User: What surface of the target does this minibinder cover?

Advisor: It lies across several strands and adjoining loops of an RNA 2',3'-cyclic phosphodiesterase from Youngiibacter, where aromatic side chains mix with charged ones. The structures and binding effects here all come from a model, with nothing measured by assay.

User: The target is: MRIFIGIDFGIRQKEAIRRVQDSLRKAAEGRFTRTDNIHLTLNFLGEVDKERLQQVFSVVDEAASVTKAFSLRLGKLGYFPSGRKKIIWLGIEECRGLQNLYITLSDALEKIGFEKEGRDYSPHLTLVREARILRQFEDADMSPLDGNETQEVSEVTVFESTSRRGVLEYLPLHSARLI

The starting binder is: GAKIIASDPEDVVIKVGKEIIAFPRDAKNIKELLKFISEKSKLISSVKATKDGFLEFYDKDGKLLNKVKFDNPDFF

Predicted structure:
Amino acid sequence: MRIFIGIDFGIRQKEAIRRVQDSLRKAAEGRFTRTDNIHLTLNFLGEVDKERLQQVFSVVDEAASVTKAFSLRLGKLGYFPSGRKKIIWLGIEECRGLQNLYITLSDALEKIGFEKEGRDYSPHLTLVREARILRQFEDADMSPLDGNETQEVSEVTVFESTSRRGVLEYLPLHSARLI
Amino acid sequence: GAKIIASDPEDVVIKVGKEIIAFPRDAKNIKELLKFISEKSKLISSVKATKDGFLEFYDKDGKLLNKVKFDNPDFF
Repeated sequence: MRIFIGIDFGIRQKEAIRRVQDSLRKAAEGRFTRTDNIHLTLNFLGEVDKERLQQVFSVVDEAASVTKAFSLRLGKLGYFPSGRKKIIWLGIEECRGLQNLYITLSDALEKIGFEKEGRDYSPHLTLVREARILRQFEDADMSPLDGNETQEVSEVTVFESTSRRGVLEYLPLHSARLI
Repeated sequence: GAKIIASDPEDVVIKVGKEIIAFPRDAKNIKELLKFISEKSKLISSVKATKDGFLEFYDKDGKLLNKVKFDNPDFF
């Protein structure tokens, strides 16, 4: 199973992000992330067999049991170049709680054999993949986020990344509550 | 060195020097991927796949710059 660990968002935040994506459609073409797939990735694990998956659930439970719930704030639009196209993302304001959760998870996962990807953690939400930019997208209407930019993070989720009938789905397999 | 600047289940995103390199984790056209990497970064000289499912990026002196998970490690 193709596995990652991440944070889901509330209905209000996802709807606000969907409205930002509607504004982005005037400035860019591409593969827009489905509202159901909006998330913040913590750790990508790749192919994980059934036995290893139970170990991942236990690690996530343990990490959550020692991590206080926290708030994060949605930030500004940005992009990464990807060939002749772009990946457009929504950033996260600096968040100590998120960095602590990432470190705790990464260290625990390494102890059970999931090697780190050798990186500094820079959280983001992918909004558009394979984007072709038509005009200045940084001027997109961000007002839907006003009053909806704060997400309370009280759980962390193990997701399966799978394609069903050609549609990418992120299926929650296991969630653990923070303290 | 090279840093992964974002975690994403569908794409690899790394920074090498001042340059950002992104590509799909399930890329199937290996020659195009390698050509793209060499065009975007003068610092990356070679790429190796490991048996554990990583791609390793090396400079011209053989120094490991970074490594990332990849869906198709057998393309080498």

Swaps always refer to the binder, and residues in three-letter form are the target's unless marked otherwise. How does a candidate with valine 13 to glutamate, arginine 25 to lysine and lysine 67 to aspartate compare with this baseline?

Advisor: The valine rests on Phe80, the arginine touches Phe44 and pairs with Glu117 near Arg2, and the lysine pairs with Glu115. Predicted affinity is far lower, with no reliable pose. Acids facing Phe80 and Glu115 are both plausible causes, but the swaps cannot be separated.

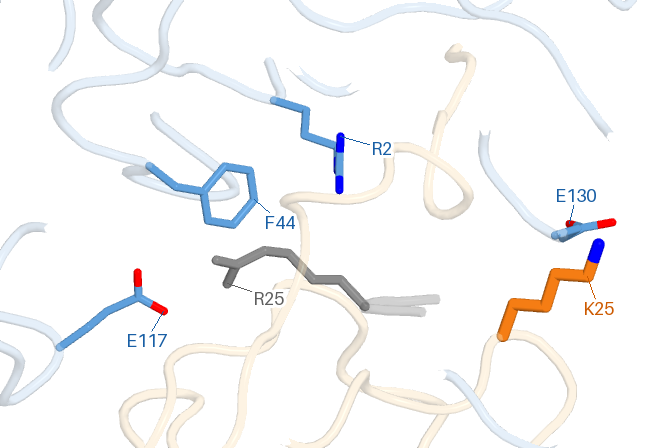
Arginine 25 to lysine, overlaid on the earlier pose near Arg2, Phe44 and Glu117, with the old side chain gray, the new orange and target residues blue. These views use one predicted model apiece and draw its polar contacts as dashes; some don't hold up in repeat predictions, and the text doesn't count them.

User: What about isoleucine 5 to leucine, glutamate 10 to aspartate and alanine 27 to isoleucine?

Advisor: The isoleucine's backbone hydrogen-bonds to Ser122, and the alanine has no lasting contact. The glutamate pairs with Arg2, hydrogen-bonds to Ser161 and Tyr170, and lies against Arg129 and Leu168. The modelled interface deteriorates. The leucine only grazes the target, and position 27 stays clear. Aspartate pairs with both arginines but misses Ser161 and Leu168, so shorter reach may contribute.

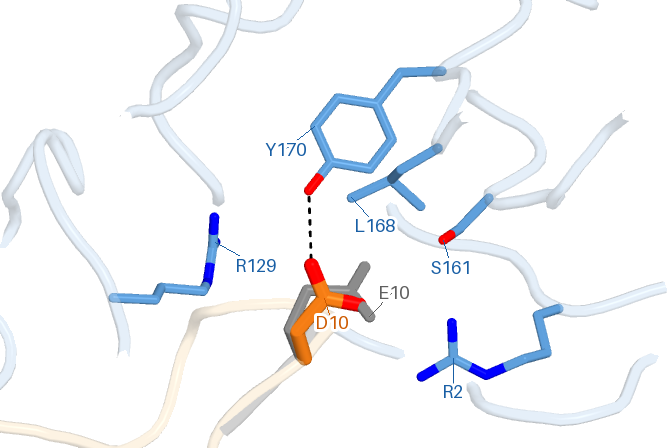
Glutamate 10 to aspartate among Arg2, Arg129, Ser161, Leu168 and Tyr170.

User: And proline 9 to leucine?

Advisor: This loop proline nestles among Phe4, His39, Thr41, Phe44 and Tyr170, its backbone hydrogen-bonded to Arg2. Predicted affinity is much lower, and no dependable pose emerges. Leucine is also hydrophobic, so the compact ring and its hold on the backbone probably matter.

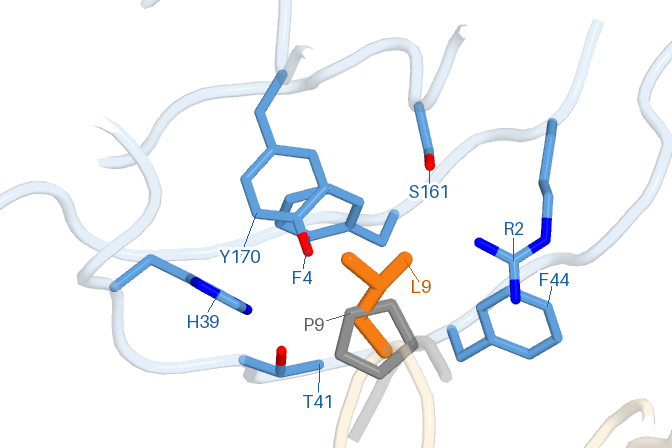
Proline 9 to leucine beside Phe4, His39, Phe44 and Tyr170.

User: Isoleucine 5 to valine?

Advisor: The isoleucine, on the first strand, bonds to Ser122 through its backbone. Predicted affinity is essentially unchanged, so the baseline stays. Valine merely brushes Gly118, Asp120 and Ser122, suggesting that a smaller branched hydrophobe suffices.

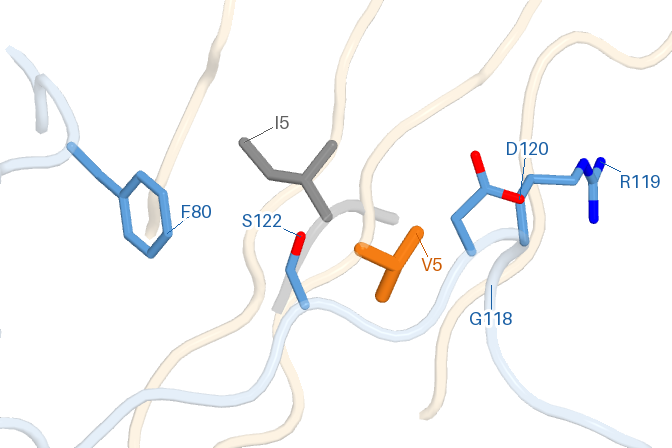
Isoleucine 5 to valine near Phe80, Asp120 and Ser122.

User: Alanine 2 to leucine?

Advisor: The alanine, early in that strand, makes no sustained target contact. The modelled interface improves, making this the baseline. Leucine makes none either. The binder's Ser7 trades Thr41 for a hydrogen bond to Glu117, and contacts with Ser161 and Glu115 drop out, which does not clearly explain the gain.

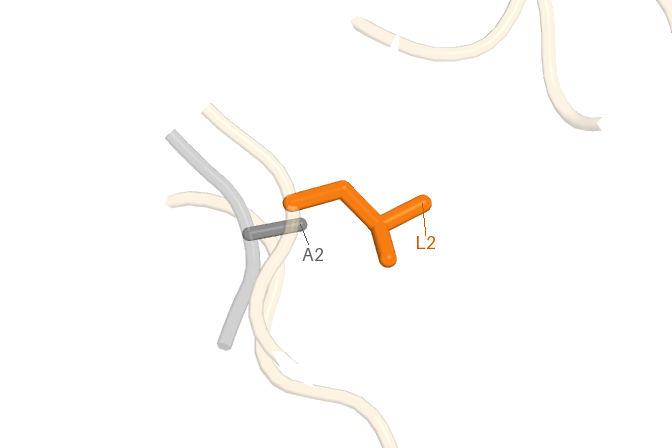
Alanine 2 to leucine, with no target residue close enough to draw.

User: How about serine 7 to glutamine, proline 9 to leucine and lysine 69 to tryptophan?

Advisor: The serine bonds to Glu117, the proline fills its aromatic pocket, and the lysine lies along Phe44 and Leu45. Predicted affinity is far lower. Glutamine keeps the Glu117 bond, tryptophan loses Leu45, and leucine loses His39 and the backbone bond to Arg2. Given its earlier result alone, the leucine is the likeliest cause.

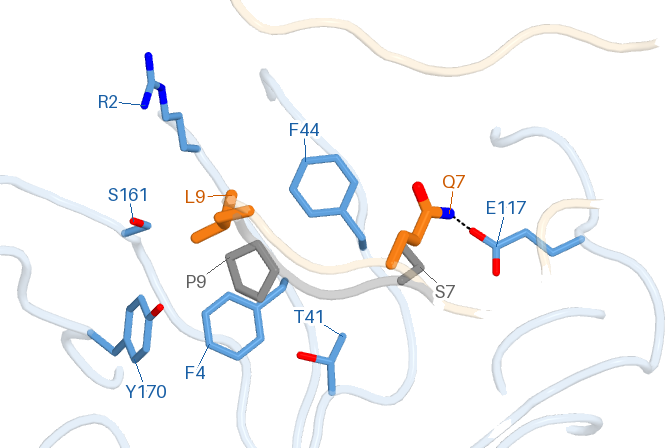
Proline 9 to leucine and serine 7 to glutamine near Arg2, Phe44, Glu117 and Tyr170.

User: Aspartate 11 to serine?

Advisor: This second-strand aspartate touches Ile87 and forms a salt bridge with Arg129. The modelled interface holds about level, and the baseline stands. Serine hardly reaches either, but the binder's Glu10 leaves Arg2 and Tyr170 to pair with Arg31 and Arg129, perhaps compensating.

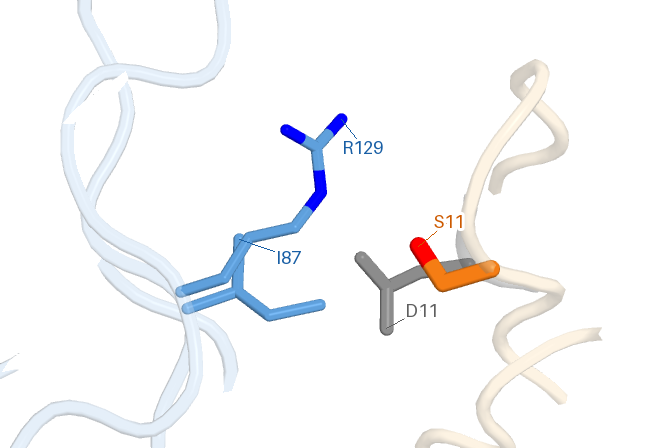
Aspartate 11 to serine beside Ile87 and Arg129.

User: Proline 9 to lysine with alanine 22 to threonine?

Advisor: The proline sits in its pocket, and the alanine's backbone bonds to Ser82. The modelled interface deteriorates sharply, leaving no trustworthy pose. A positive charge among aromatic rings beside Arg2 seems unfavorable, though threonine may share the blame.

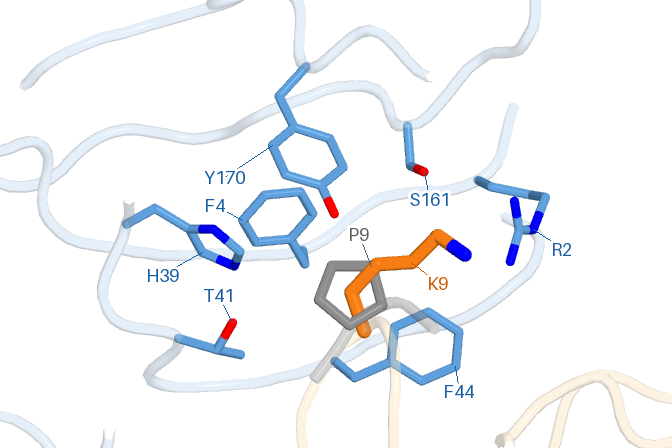
Proline 9 to lysine near Arg2, Phe4, Phe44 and Tyr170.

User: Valine 13 to aspartate?

Advisor: The valine, on the second strand, leans against Phe80. Predicted affinity is far lower, and the binder cannot be placed with confidence. Covering an aromatic ring with a carboxylate probably costs hydration without providing a partner for the charge.

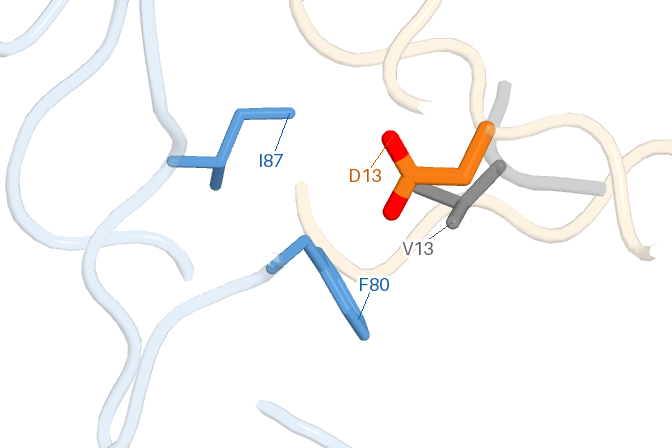
Valine 13 to aspartate, overlaid on the earlier pose by Phe80 and Ile87.

User: What of aspartate 8 to asparagine, proline 9 to aspartate and arginine 25 to methionine?

Advisor: The aspartate bonds to Thr126 and pairs with Arg129, the proline occupies its pocket, and the arginine touches Phe44 and Glu117. The modelled interface deteriorates, and the pose moves. Asparagine touches only Thr41 and methionine only Phe44, while the new aspartate bonds to Ser161 and Tyr170 but loses His39. Several salt bridges disappear, which may outweigh those new bonds.

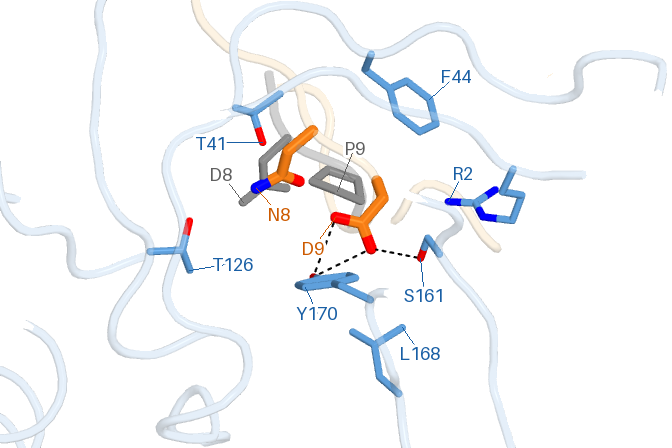
Proline 9 to aspartate and aspartate 8 to asparagine near Thr41, Thr126, Ser161 and Tyr170.

User: Valine 13 to alanine with phenylalanine 76 to leucine?

Advisor: The valine contacts Phe80, while the terminal phenylalanine has no stable contact. Predicted affinity is higher, and both swaps enter the baseline. Alanine still touches Phe80, and leucine stays clear. The binder's Glu10 regains Ser161, and its Ala22 forms a backbone bond with Pro81. Closer seating may help, but neither swap can be credited alone.

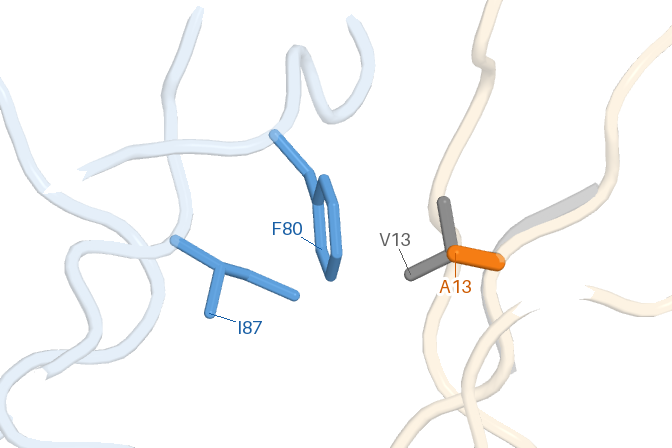
Valine 13 to alanine beside Phe80 and Ile87.

User: Aspartate 52 to asparagine?

Advisor: This loop aspartate has no regular target partner. The modelled interface deteriorates, so the baseline stays. Asparagine has no partner either. Elsewhere, the binder's Lys42 approaches the like-charged Arg119 and some packing on Gly83 and Phe44 goes, although a salt bridge to Arg84 appears. Any effect is presumably indirect.

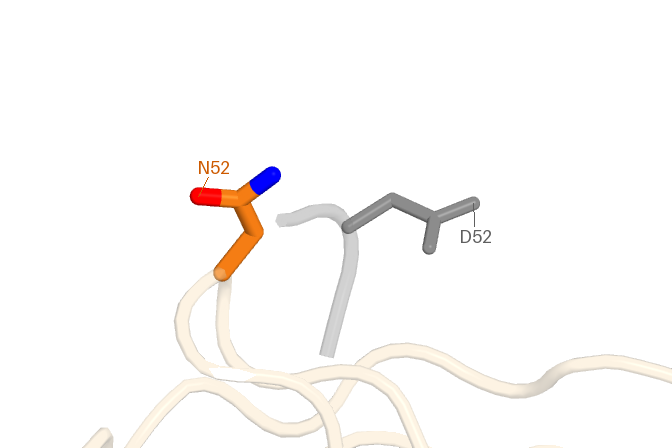
Aspartate 52 to asparagine, with the old binder overlaid on the new pose and no target residue close enough to draw.

User: Aspartate 8 to glutamate?

Advisor: The aspartate, ending the first strand, engages Thr126 and Arg129. Predicted affinity is about the same, and the swap is not kept. The longer acid hydrogen-bonds to Thr41 and His124 instead, apparently an even trade.

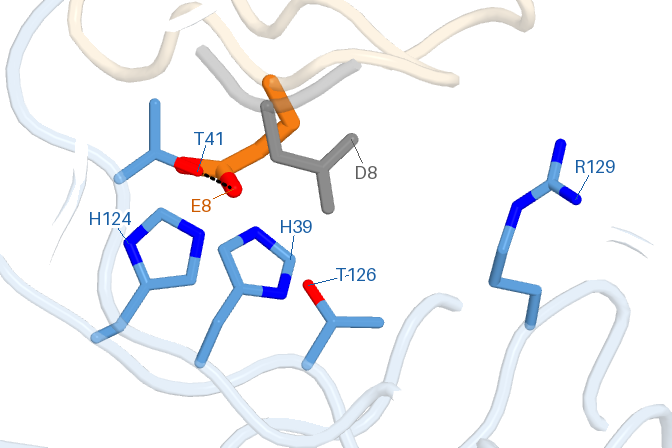
Aspartate 8 to glutamate among Thr41, His124, Thr126 and Arg129.

User: And aspartate 8 to glutamate together with alanine 13 to valine and phenylalanine 54 to tyrosine?

Advisor: The aspartate has those same partners, the alanine touches Phe80, and the phenylalanine now makes no steady contact. The modelled interface improves, and all three join the baseline. Glutamate bonds to Thr41 and His124, valine meets Phe80, and tyrosine stays off the target. The binder's Ile5 now touches Phe80, its Pro9 Thr41 and its Ala22 Ile87. Since glutamate alone is neutral, the gain probably needs one or both other swaps.

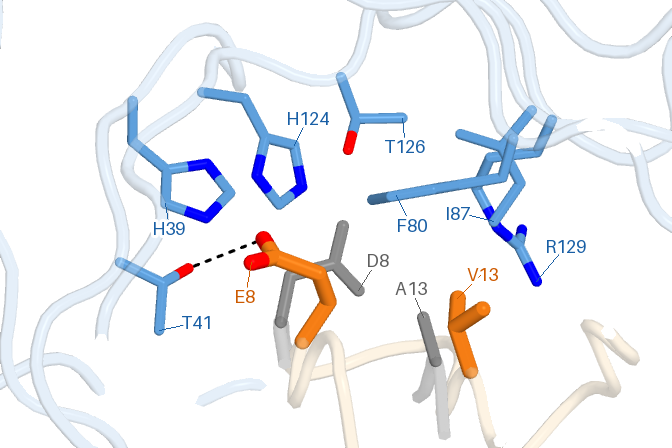
Aspartate 8 to glutamate and alanine 13 to valine near Thr41, His124, Phe80 and Ile87.

User: Phenylalanine 75 to leucine?

Advisor: This tail residue has no persistent target contact. Predicted affinity barely moves, and the baseline stands. Leucine also stays clear, which may explain the indifference.

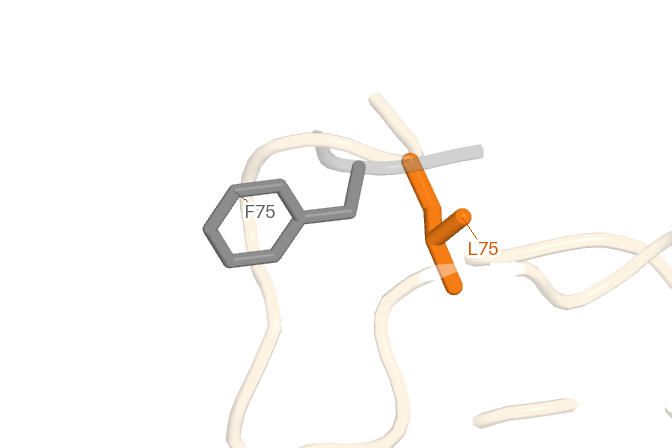
Phenylalanine 75 to leucine, with no target residue close enough to draw.

User: Isoleucine 5 to asparagine?

Advisor: The isoleucine now rests against Phe80. The modelled interface deteriorates severely, with no credible pose. Valine is tolerated on an earlier baseline, so a polar side chain likely disrupts hydrophobic packing or the strand itself.

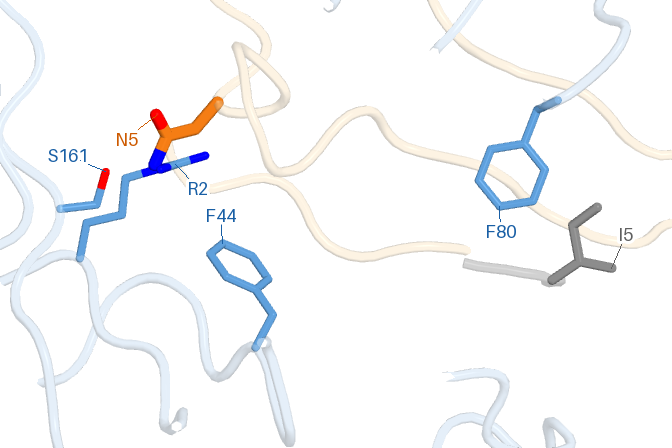
Isoleucine 5 to asparagine, overlaid on the earlier pose with Arg2, Phe44, Phe80 and Ser161.

User: Glutamate 8 to serine, phenylalanine 36 to alanine and lysine 69 to glutamate?

Advisor: The glutamate bonds to Thr41 and His124, the helical phenylalanine covers Gly83 and Arg84, and the lysine lies on Phe44 and Leu45, bonding to Phe44's backbone. Predicted affinity is much lower, and the binder shifts. Serine keeps only Thr41, alanine only Gly83, and the new glutamate just skims Gly46 and Glu47. Weakening three attachments together probably explains it.

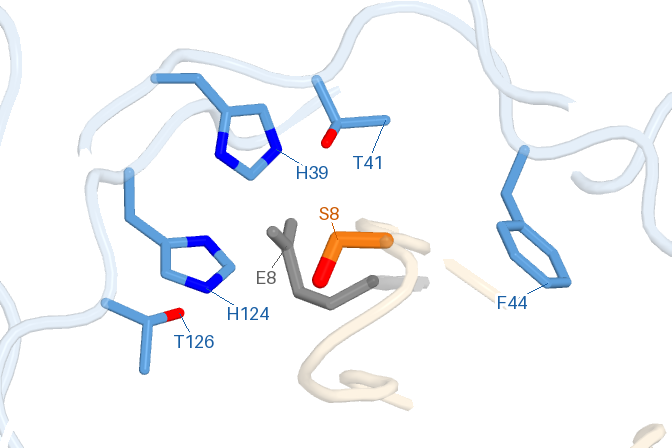
Glutamate 8 to serine near Thr41, His124 and Thr126.

User: Aspartate 11 to glutamate?

Advisor: The aspartate touches Ile87 and pairs with Arg129. Predicted affinity is lower, so the baseline stays. Glutamate keeps both partners, but neighboring contacts with His39, Tyr170 and Ile87 are lost. Since serine is tolerated earlier, the extra length may be displacing the adjacent loop.

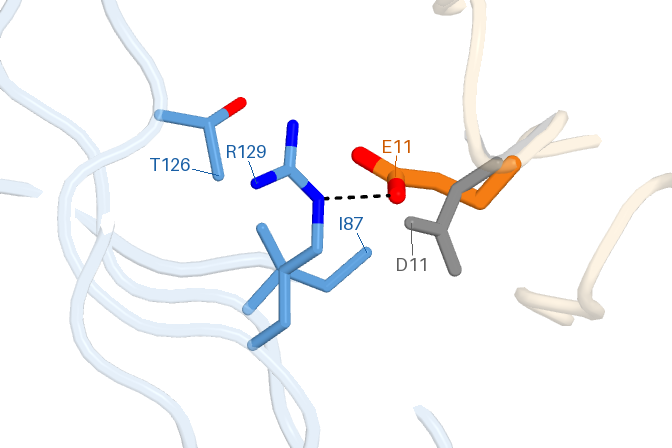
Aspartate 11 to glutamate beside Ile87, Thr126 and Arg129.

User: Which design is best overall, and what does this target want?

Advisor: The best carries alanine 2 to leucine, aspartate 8 to glutamate, phenylalanine 54 to tyrosine and phenylalanine 76 to leucine, with valine restored at 13. Its modelled interface is confident, and predicted affinity is far higher than at the start.

Its sequence is: GLKIIASEPEDVVIKVGKEIIAFPRDAKNIKELLKFISEKSKLISSVKATKDGYLEFYDKDGKLLNKVKFDNPDFL

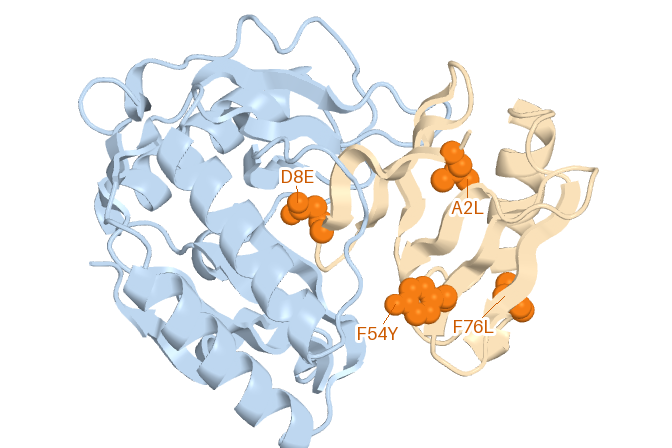
The final complex, with the target pale blue, the binder pale orange and side chains differing from the start as orange spheres.

The predictions favor proline at binder position 9, enclosed by Phe4, His39, Phe44 and Tyr170. Around it they favor an acid at 8, glutamate at 10 reaching Arg2 and Tyr170, and a short side chain at 11. Phe80 suits nonpolar partners: isoleucine or valine at 5, valine or alanine at 13. The binder's Phe36, Lys67 and Lys69 hold the edges, though none is tested alone, and the gains involving distant positions remain largely unexplained. The predictions argue against replacing the proline, putting an acid at 13 or asparagine at 5, lengthening position 11, and neutralizing the binder's Asp52.